# Nanobody recognition of a Nocardioides DUF3515 protein

The target is a DUF3515 domain-containing protein from Nocardioides.

Target sequence: MGPALVGCGGGDGGDGGGPVEVEAPDLAGADAAACASLLDDLPATLAGQEAREVSPGSAPAAAWGDPALVLTCGVAEPAGLDEFASCQVVDGVDWFVPPEQLDDPGGDVLMTTIGTRPRVSLLVPADLRGPTSSTALVELADPVKDDLEKVDRCG

Starting nanobody, numbered sequentially: QVQLQESGGGLVQAGGSLRLSCAASGSTSSIKFMGWYRQAPGKEREFVAAISRVGSTFYADSVKGRFTISRDNAKNTVYLQMNSLKPEDTAVYYCAVWLYDGPVFPYWGQGTQVTVSS

Here is the predicted structure of the unmutated complex.
């Protein structure tokens, strides 16, 4: 455990460097409406991590914790996704993770839904890989299934 | 590939205790985390507890002080000692195991039923 645990009670009140900067996807029509619905259904805490502001505030994104878990709605199909790509199913939601990120245990992971419209990504910081990120995926399953259209399955 | 075998579930009266076990076999040389989730009927699966290879523990708030997680690295087995059980603890308990080279997604067990009667 690193020195960062010394700040567990941190009198700073969670000011971990300001809002999380995200790249806002270009959304319109039904996709914009679906993302808005998803964002309205997201939990205030994710895997025990407290919500944070994102920048720009209009982005279809949400963030939790420091370092942050970051969900972005309306993302493009990830590079490397093909018909035989490695995928993981968590409570009925199919996720793609680039194999090179899985093979690097010290790096961040960008997970992307397979077969949802709009497509959603979850950025998992290296420090939160494991039970925290798995719990986040479990907690996100119902909102994703409820608010997004399932158009394909991984497989 | 990892296979998981849970045991120790059953029926117990409120206030009682149970001890769950989950043994991992197969490609187990790089197990990093072991833990437990649970799912009550009609509810989302929820995190219960996890333990790292070096013994760091994580607990859901609802079980802190009542449940204790431990592991035996030589046997690739995780244990959950559940004390002061409440009817709200009734659920199927799933073992979860994360490997070192892919700790985002665990392998899941088939689950063991715990029923706490009032």
């Amino acid at each position: 455990m690193g020195p960062a645990l010394v700040g567990c009670g941190g009198g700073d009140g969670g000011d971990g460097g300001g809002p999380v900067e995200v790249e806002a996807p270009d959304l319109a029509g039904a996709d914009a409406a679906a993302c808005a619905s998803l964002l309205d259904d997201l939990p205030a805490t994710l895997a025990g991590q407290e919500a944070r502001e994102v920048s720009p505030g209009s982005a279809p994104a949400a963030a939790w914790g420091d370092p942050a878990l970051v969900l972005t709605c309306g993302v493009a199909e990830p590079a490397g996704l093909d018909e035989f790509a490695s995928c993981q199913v968590v409570d009925g939601v199919d996720w793609f993770v680039p194999p090179e990120q899985l093979d690097d245990p010290g790096g961040d992971v960008l997970m992307t839904t397979i077969g949802t419209r709009p497509r959603v990504s979850l950025l998992v910081p290296a420090d939160l890989r494991g039970p925290t990120s798995s719990t986040a995926l479990v907690e996100l399953a119902d909102p994703v299934k409820d608010d997004l259209e399932k158009v394909d399955r991984c497989g | 590939q990892v296979q998981l075998q849970e045991s120790g579930g059953g029926l117990v009266q409120a206030g009682g205790s149970l001890r769950l076990s989950c043994a991992a076999s197969g490609s187990t040389s790089s197990i990093k985390f072991m833990g437990w989730y649970r799912q009550a009927p009609g509810k989302e699966r929820e995190f219960v507890a996890a333990i790292s290879r070096v013994g760091s523990t994580f607990y859901a708030d609802s079980v802190k002080g009542r449940f204790t997680i431990s592991r035996d690295n030589a046997k690739n087995t995780v244990y959950l000692q559940m004390n002061s059980l409440k009817p709200e603890d009734t659920a199927v308990y799933y073992c979860a195991v994360w490997l070192y080279d892919g700790p985002v997604f665990p392998y899941w067990g088939q689950g063991t039923q715990v029923t706490v009667s009032s």

Every structure and effect described here is predicted, and none rests on a binding measurement.

## 1. F33Y and P103E

Variant F33Y/P103E is predicted to behave as a much improved binder and becomes the template, the design on which further changes are made. In CDR1, F33 lies against target G130 and P131, whereas Y33 touches only P131. In CDR3, P103 merely grazes target R129, but E103 makes a backbone-to-backbone hydrogen bond with G130. Framework residue R45 also gains a salt bridge to target D91 and contact with V138. Because the changes come together, neither can take the credit alone.

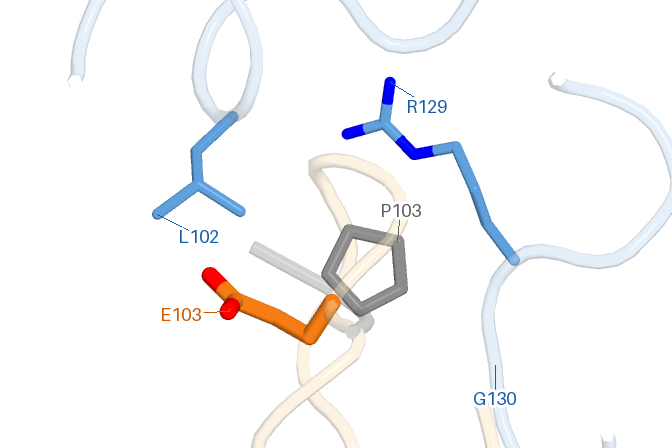
P103E beside target L102, R129 and G130, with the old side chain gray, the new one orange and the target's residues blue. Each close-up shows one of several predicted models, with close polar atoms joined by dashes; the text follows the consensus of the predictions, so the two can differ.

## 2. W98L

With W98L, the binder is expected to bind the target far less tightly. In the template, W98 of CDR3 covers target G130, P131 and S134, where a loop enters a helix, and hydrogen-bonds to S134. The leucine variant cannot be placed reliably on the target, so the tryptophan stays. Leucine has neither the broad ring nor its hydrogen-bond donor, and either loss could matter.

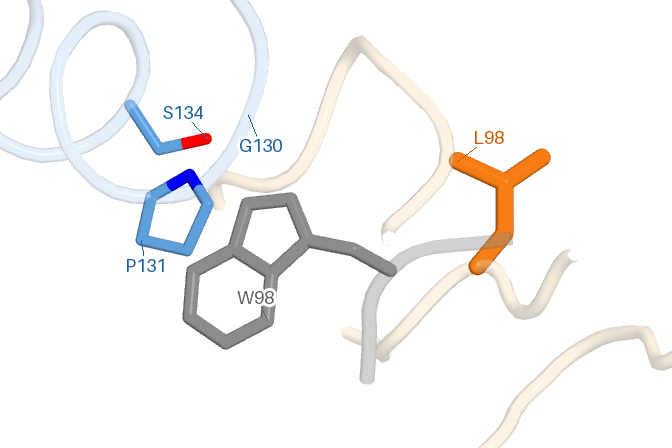
W98L with target G130, P131 and S134.

## 3. F105H

F105H appears, in the model, strongly detrimental to binding and is set aside. F105 of CDR3 sits on a largely nonpolar patch formed by target Q88, V90, V97, M111 and L137. With histidine, no dependable binding geometry emerges. A smaller, more polar ring probably pays more to shed its water and gains less from this surface.

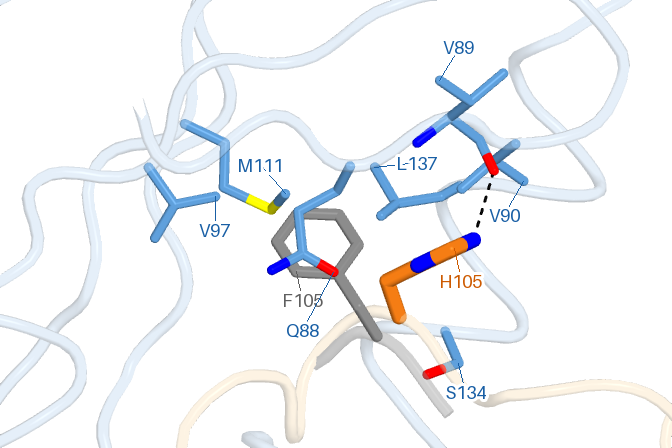
F105H among target Q88, V90, V97, M111 and L137.

## 4. V104W

By prediction, the V104W mutant should bind the target far less avidly than the template. V104 of CDR3 fits against target M111, R129 and S133, and its backbone hydrogen-bonds to S134. The tryptophan variant has no trustworthy placement, and valine is retained. The large ring may simply not fit where the backbone runs so close to the target.

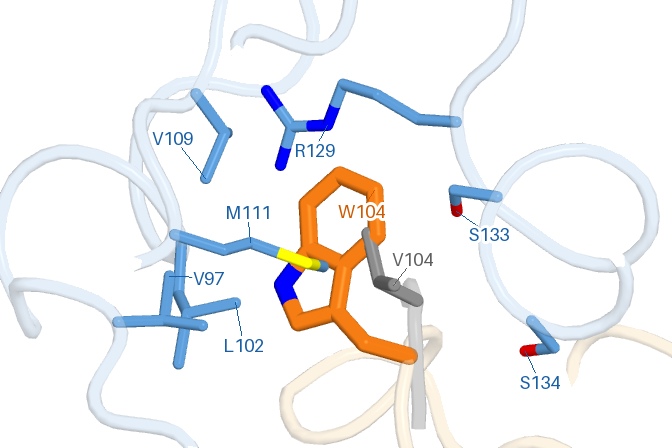
V104W near target M111, R129, S133 and S134.

## 5. Y33I and F105N

Variant Y33I/F105N behaves computationally as a severely compromised binder and is dropped. It removes two of the binder's aromatic rings, one resting on target P131 and the other on the patch around V90, M111 and L137. The resulting complex is too uncertain to assign contacts. Small, polar asparagine seems a poor match for that patch, but its effect cannot be separated from that of isoleucine.

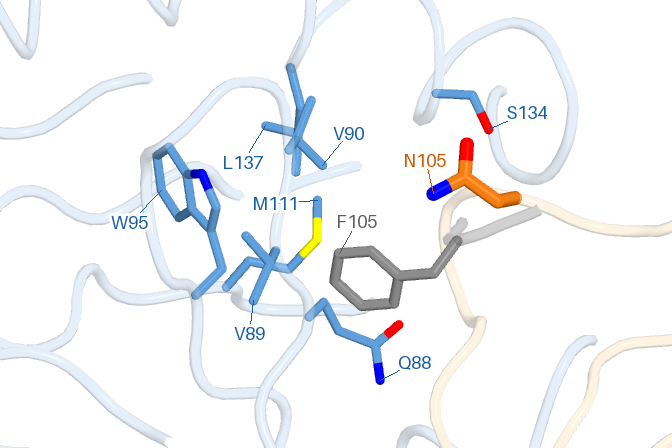
F105N with target Q88, V90, M111 and L137.

## 6. Y33Q and V104T

With Y33Q and V104T, the binder is predicted to bind much less tightly, so the template stands. Q33 still touches target P131. T104 keeps the M111 contact and the backbone bond to S134, but loses R129 and S133. Small gains and losses also occur at binder E44, R45 and W98. Trading an aromatic ring and a methyl group for polar groups may weaken the packing, though each change's share is unknown.

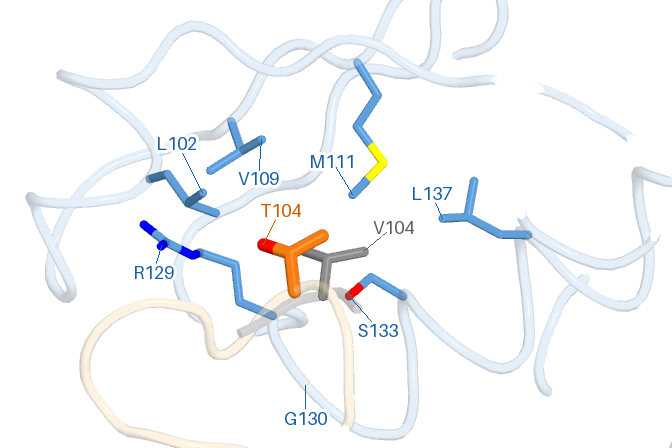
V104T near target M111, R129 and S133.

## 7. G102N

G102N appears beneficial to predicted binding, and this design becomes the template. The CDR3 glycine has no persistent contact with the target, whereas asparagine reaches the target's own L102, in a helix. This added contact plausibly outweighs some lost packing between binder R45 and target D91. Replacing glycine may also make the loop less flexible.

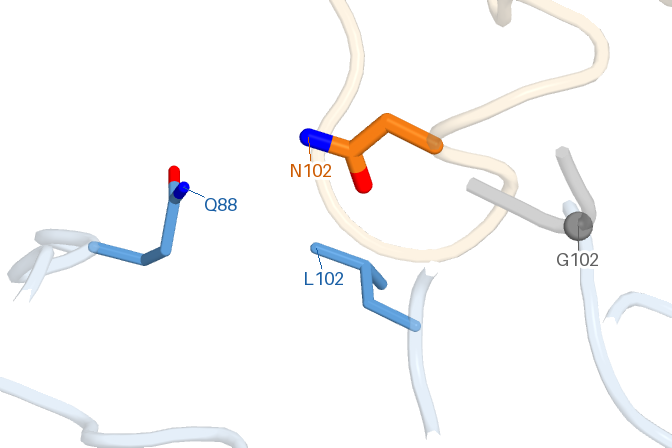
G102N beside target Q88 and L102, with the old binder laid onto the new pose.

## 8. N102H

The N102H mutant is expected to bind less avidly than the template and is not kept. Histidine touches target L102, as asparagine does. Binder W98 even gains a hydrogen bond to the G130 backbone, and V104 gains contact with R129. These contacts do not explain the decline.

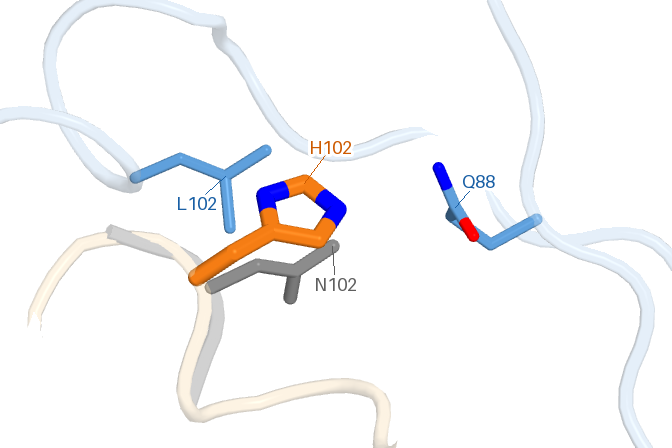
N102H beside target Q88 and L102.

## 9. E103D

Variant E103D is modelled as an improved binder and becomes the template. By this stage E103 lies against target R129 and forms a salt bridge with it, besides its backbone bond to G130. Aspartate preserves all three interactions, while binder V104 loses contact with M111. The contacts offer no clear reason for the gain, although a shorter acid may give up less freedom in pairing with the arginine.

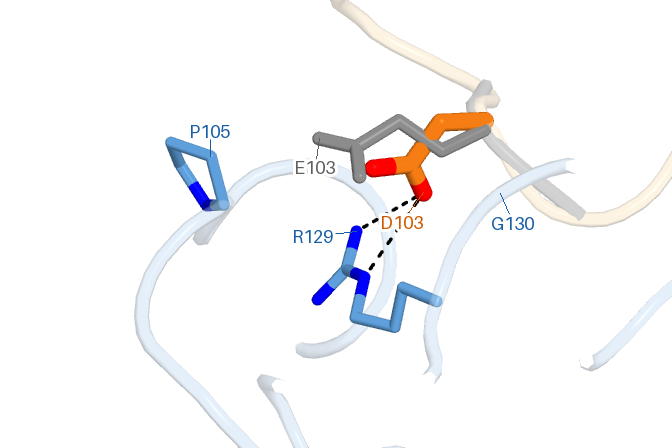
E103D with target P105, R129 and G130.

## 10. D103P

With D103P, the binder is computed to bind far less tightly, and aspartate stays. Restoring the original proline preserves the backbone bond to target G130 but removes both the salt bridge and the packing with R129. Binder Y33 also loses contact with G130, and N102 with target L102. The backbone bond alone evidently does not account for the value of this position.

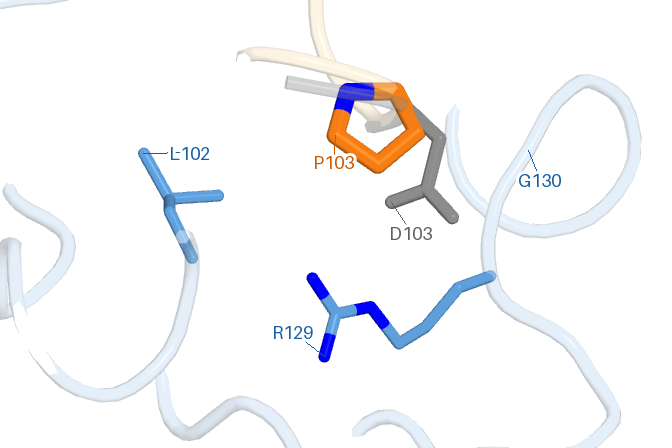
D103P with target L102, R129 and G130.

## 11. W98F and V104L

Together, W98F and V104L appear highly detrimental to modelled binding and are discarded. In the template, W98 covers target G130, P131 and S134, while V104 touches target L102 and R129. The variant yields no reliable complex. Phenylalanine cannot donate tryptophan's hydrogen bond to S134, and leucine may crowd the valine's site. Either or both could be responsible.

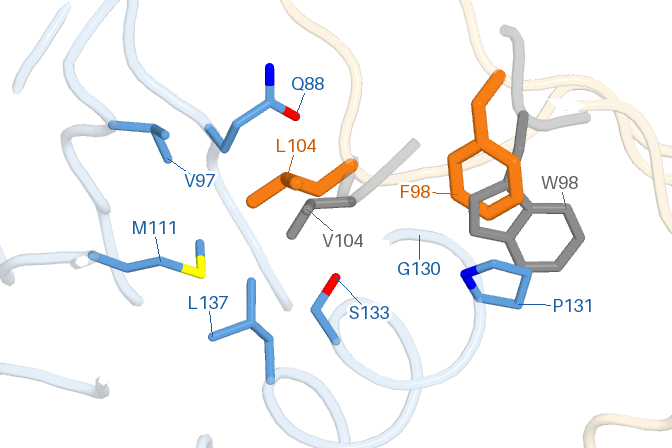
W98F and V104L near target M111, G130, P131 and S133.

## 12. N102S

The N102S mutant should, by prediction, bind less avidly than the template, which is retained. Serine only brushes target L102, and binder R45 loses contact with V138. Serine may be too short to take asparagine's place, although reach cannot be the whole story, since histidine makes the contact and also fares worse.

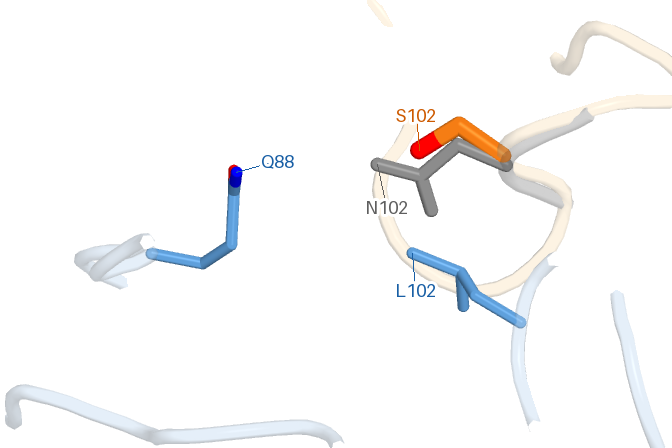
N102S beside target Q88 and L102.

## 13. D103A

Variant D103A is predicted to be a badly compromised binder and is not adopted. Alanine still touches target R129 and keeps the backbone bond to G130, but it cannot form the salt bridge. Binder V104 regains M111, while Y37 loses its hydrogen bond to the T135 backbone and R45 loses V138. Taken with the proline result, this points to the negative charge as the key feature of D103.

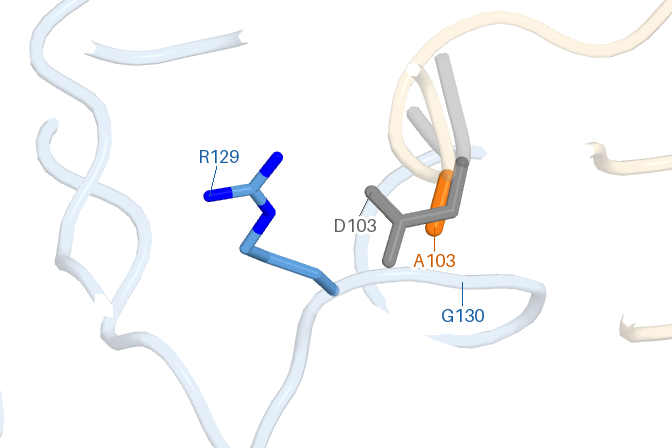
D103A with target R129 and G130.

## 14. N102Q

With N102Q, the binder is expected to bind less tightly, so asparagine remains. Glutamine carries the same amide on a longer chain, yet makes no lasting contact with target L102 or its neighbors. The preference at this position seems to concern asparagine's particular shape, since neither the amide nor extra length is sufficient.

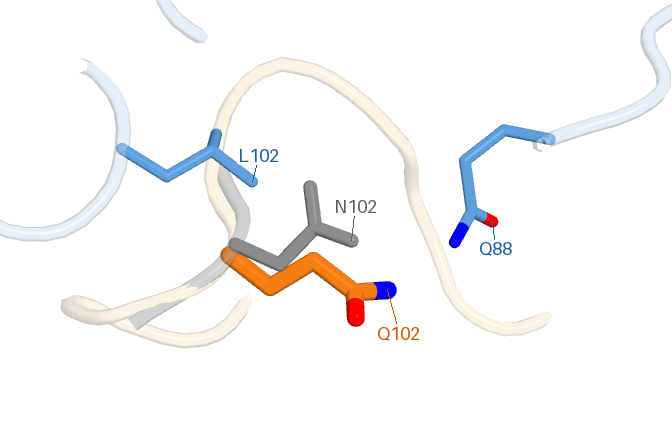
N102Q beside target Q88 and L102.

## 15. F105L

F105L appears detrimental to predicted binding and is not carried forward. Leucine keeps target Q88, V90 and L137 and adds S134, but loses W95, V97 and M111. Small gains at binder E44, W98 and V104 do not compensate, and R45 loses V138. The penalty is milder than with histidine, suggesting that nonpolar character preserves part of the interaction while the phenyl ring covers the patch more fully.

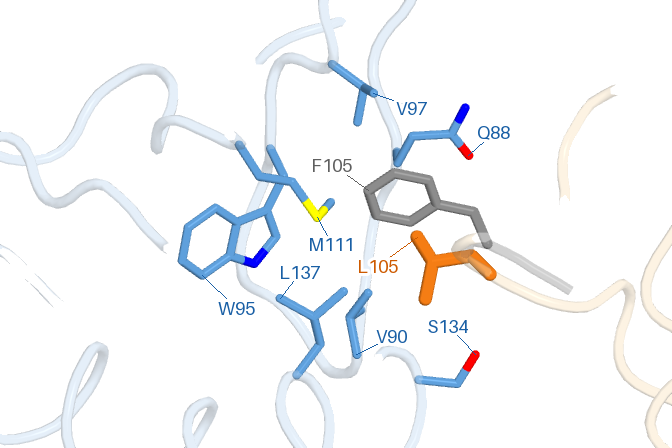
F105L among target Q88, V90, W95, V97, M111, S134 and L137.

## The resulting nanobody

The best design is the ninth, which differs from the start by F33Y, G102N and P103D. It is predicted to bind far better than the starting nanobody, with a confidently modelled interface.

Final sequence: QVQLQESGGGLVQAGGSLRLSCAASGSTSSIKYMGWYRQAPGKEREFVAAISRVGSTFYADSVKGRFTISRDNAKNTVYLQMNSLKPEDTAVYYCAVWLYDNDVFPYWGQGTQVTVSS

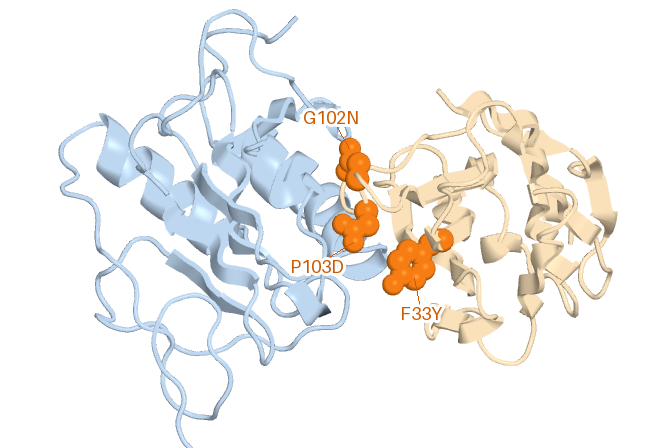
The whole final complex, with the target pale blue, the binder pale orange and the side chains that differ from the start as orange spheres.

## What the target wants

The predictions favor an interface carried by CDR3. Binder position 98 calls for tryptophan, which covers target G130 and P131 and hydrogen-bonds to S134. Position 105 calls for a large nonpolar ring on the patch of V90, W95, V97, M111 and L137. Position 103 needs an acid facing R129, with aspartate preferred to glutamate. Compact valine suits position 104, and asparagine is the best residue tried at 102, against target L102.

Tyrosine at 33, resting on target G130 and P131, is worth keeping, though it is never changed alone. The framework also contributes, with Y37 and F47 meeting target T135 and R45 pairing with D91, but these positions are untested.

The predictions argue against shrinking W98, putting a smaller or more polar residue at 105, adding bulk at 104 and removing the charge at 103.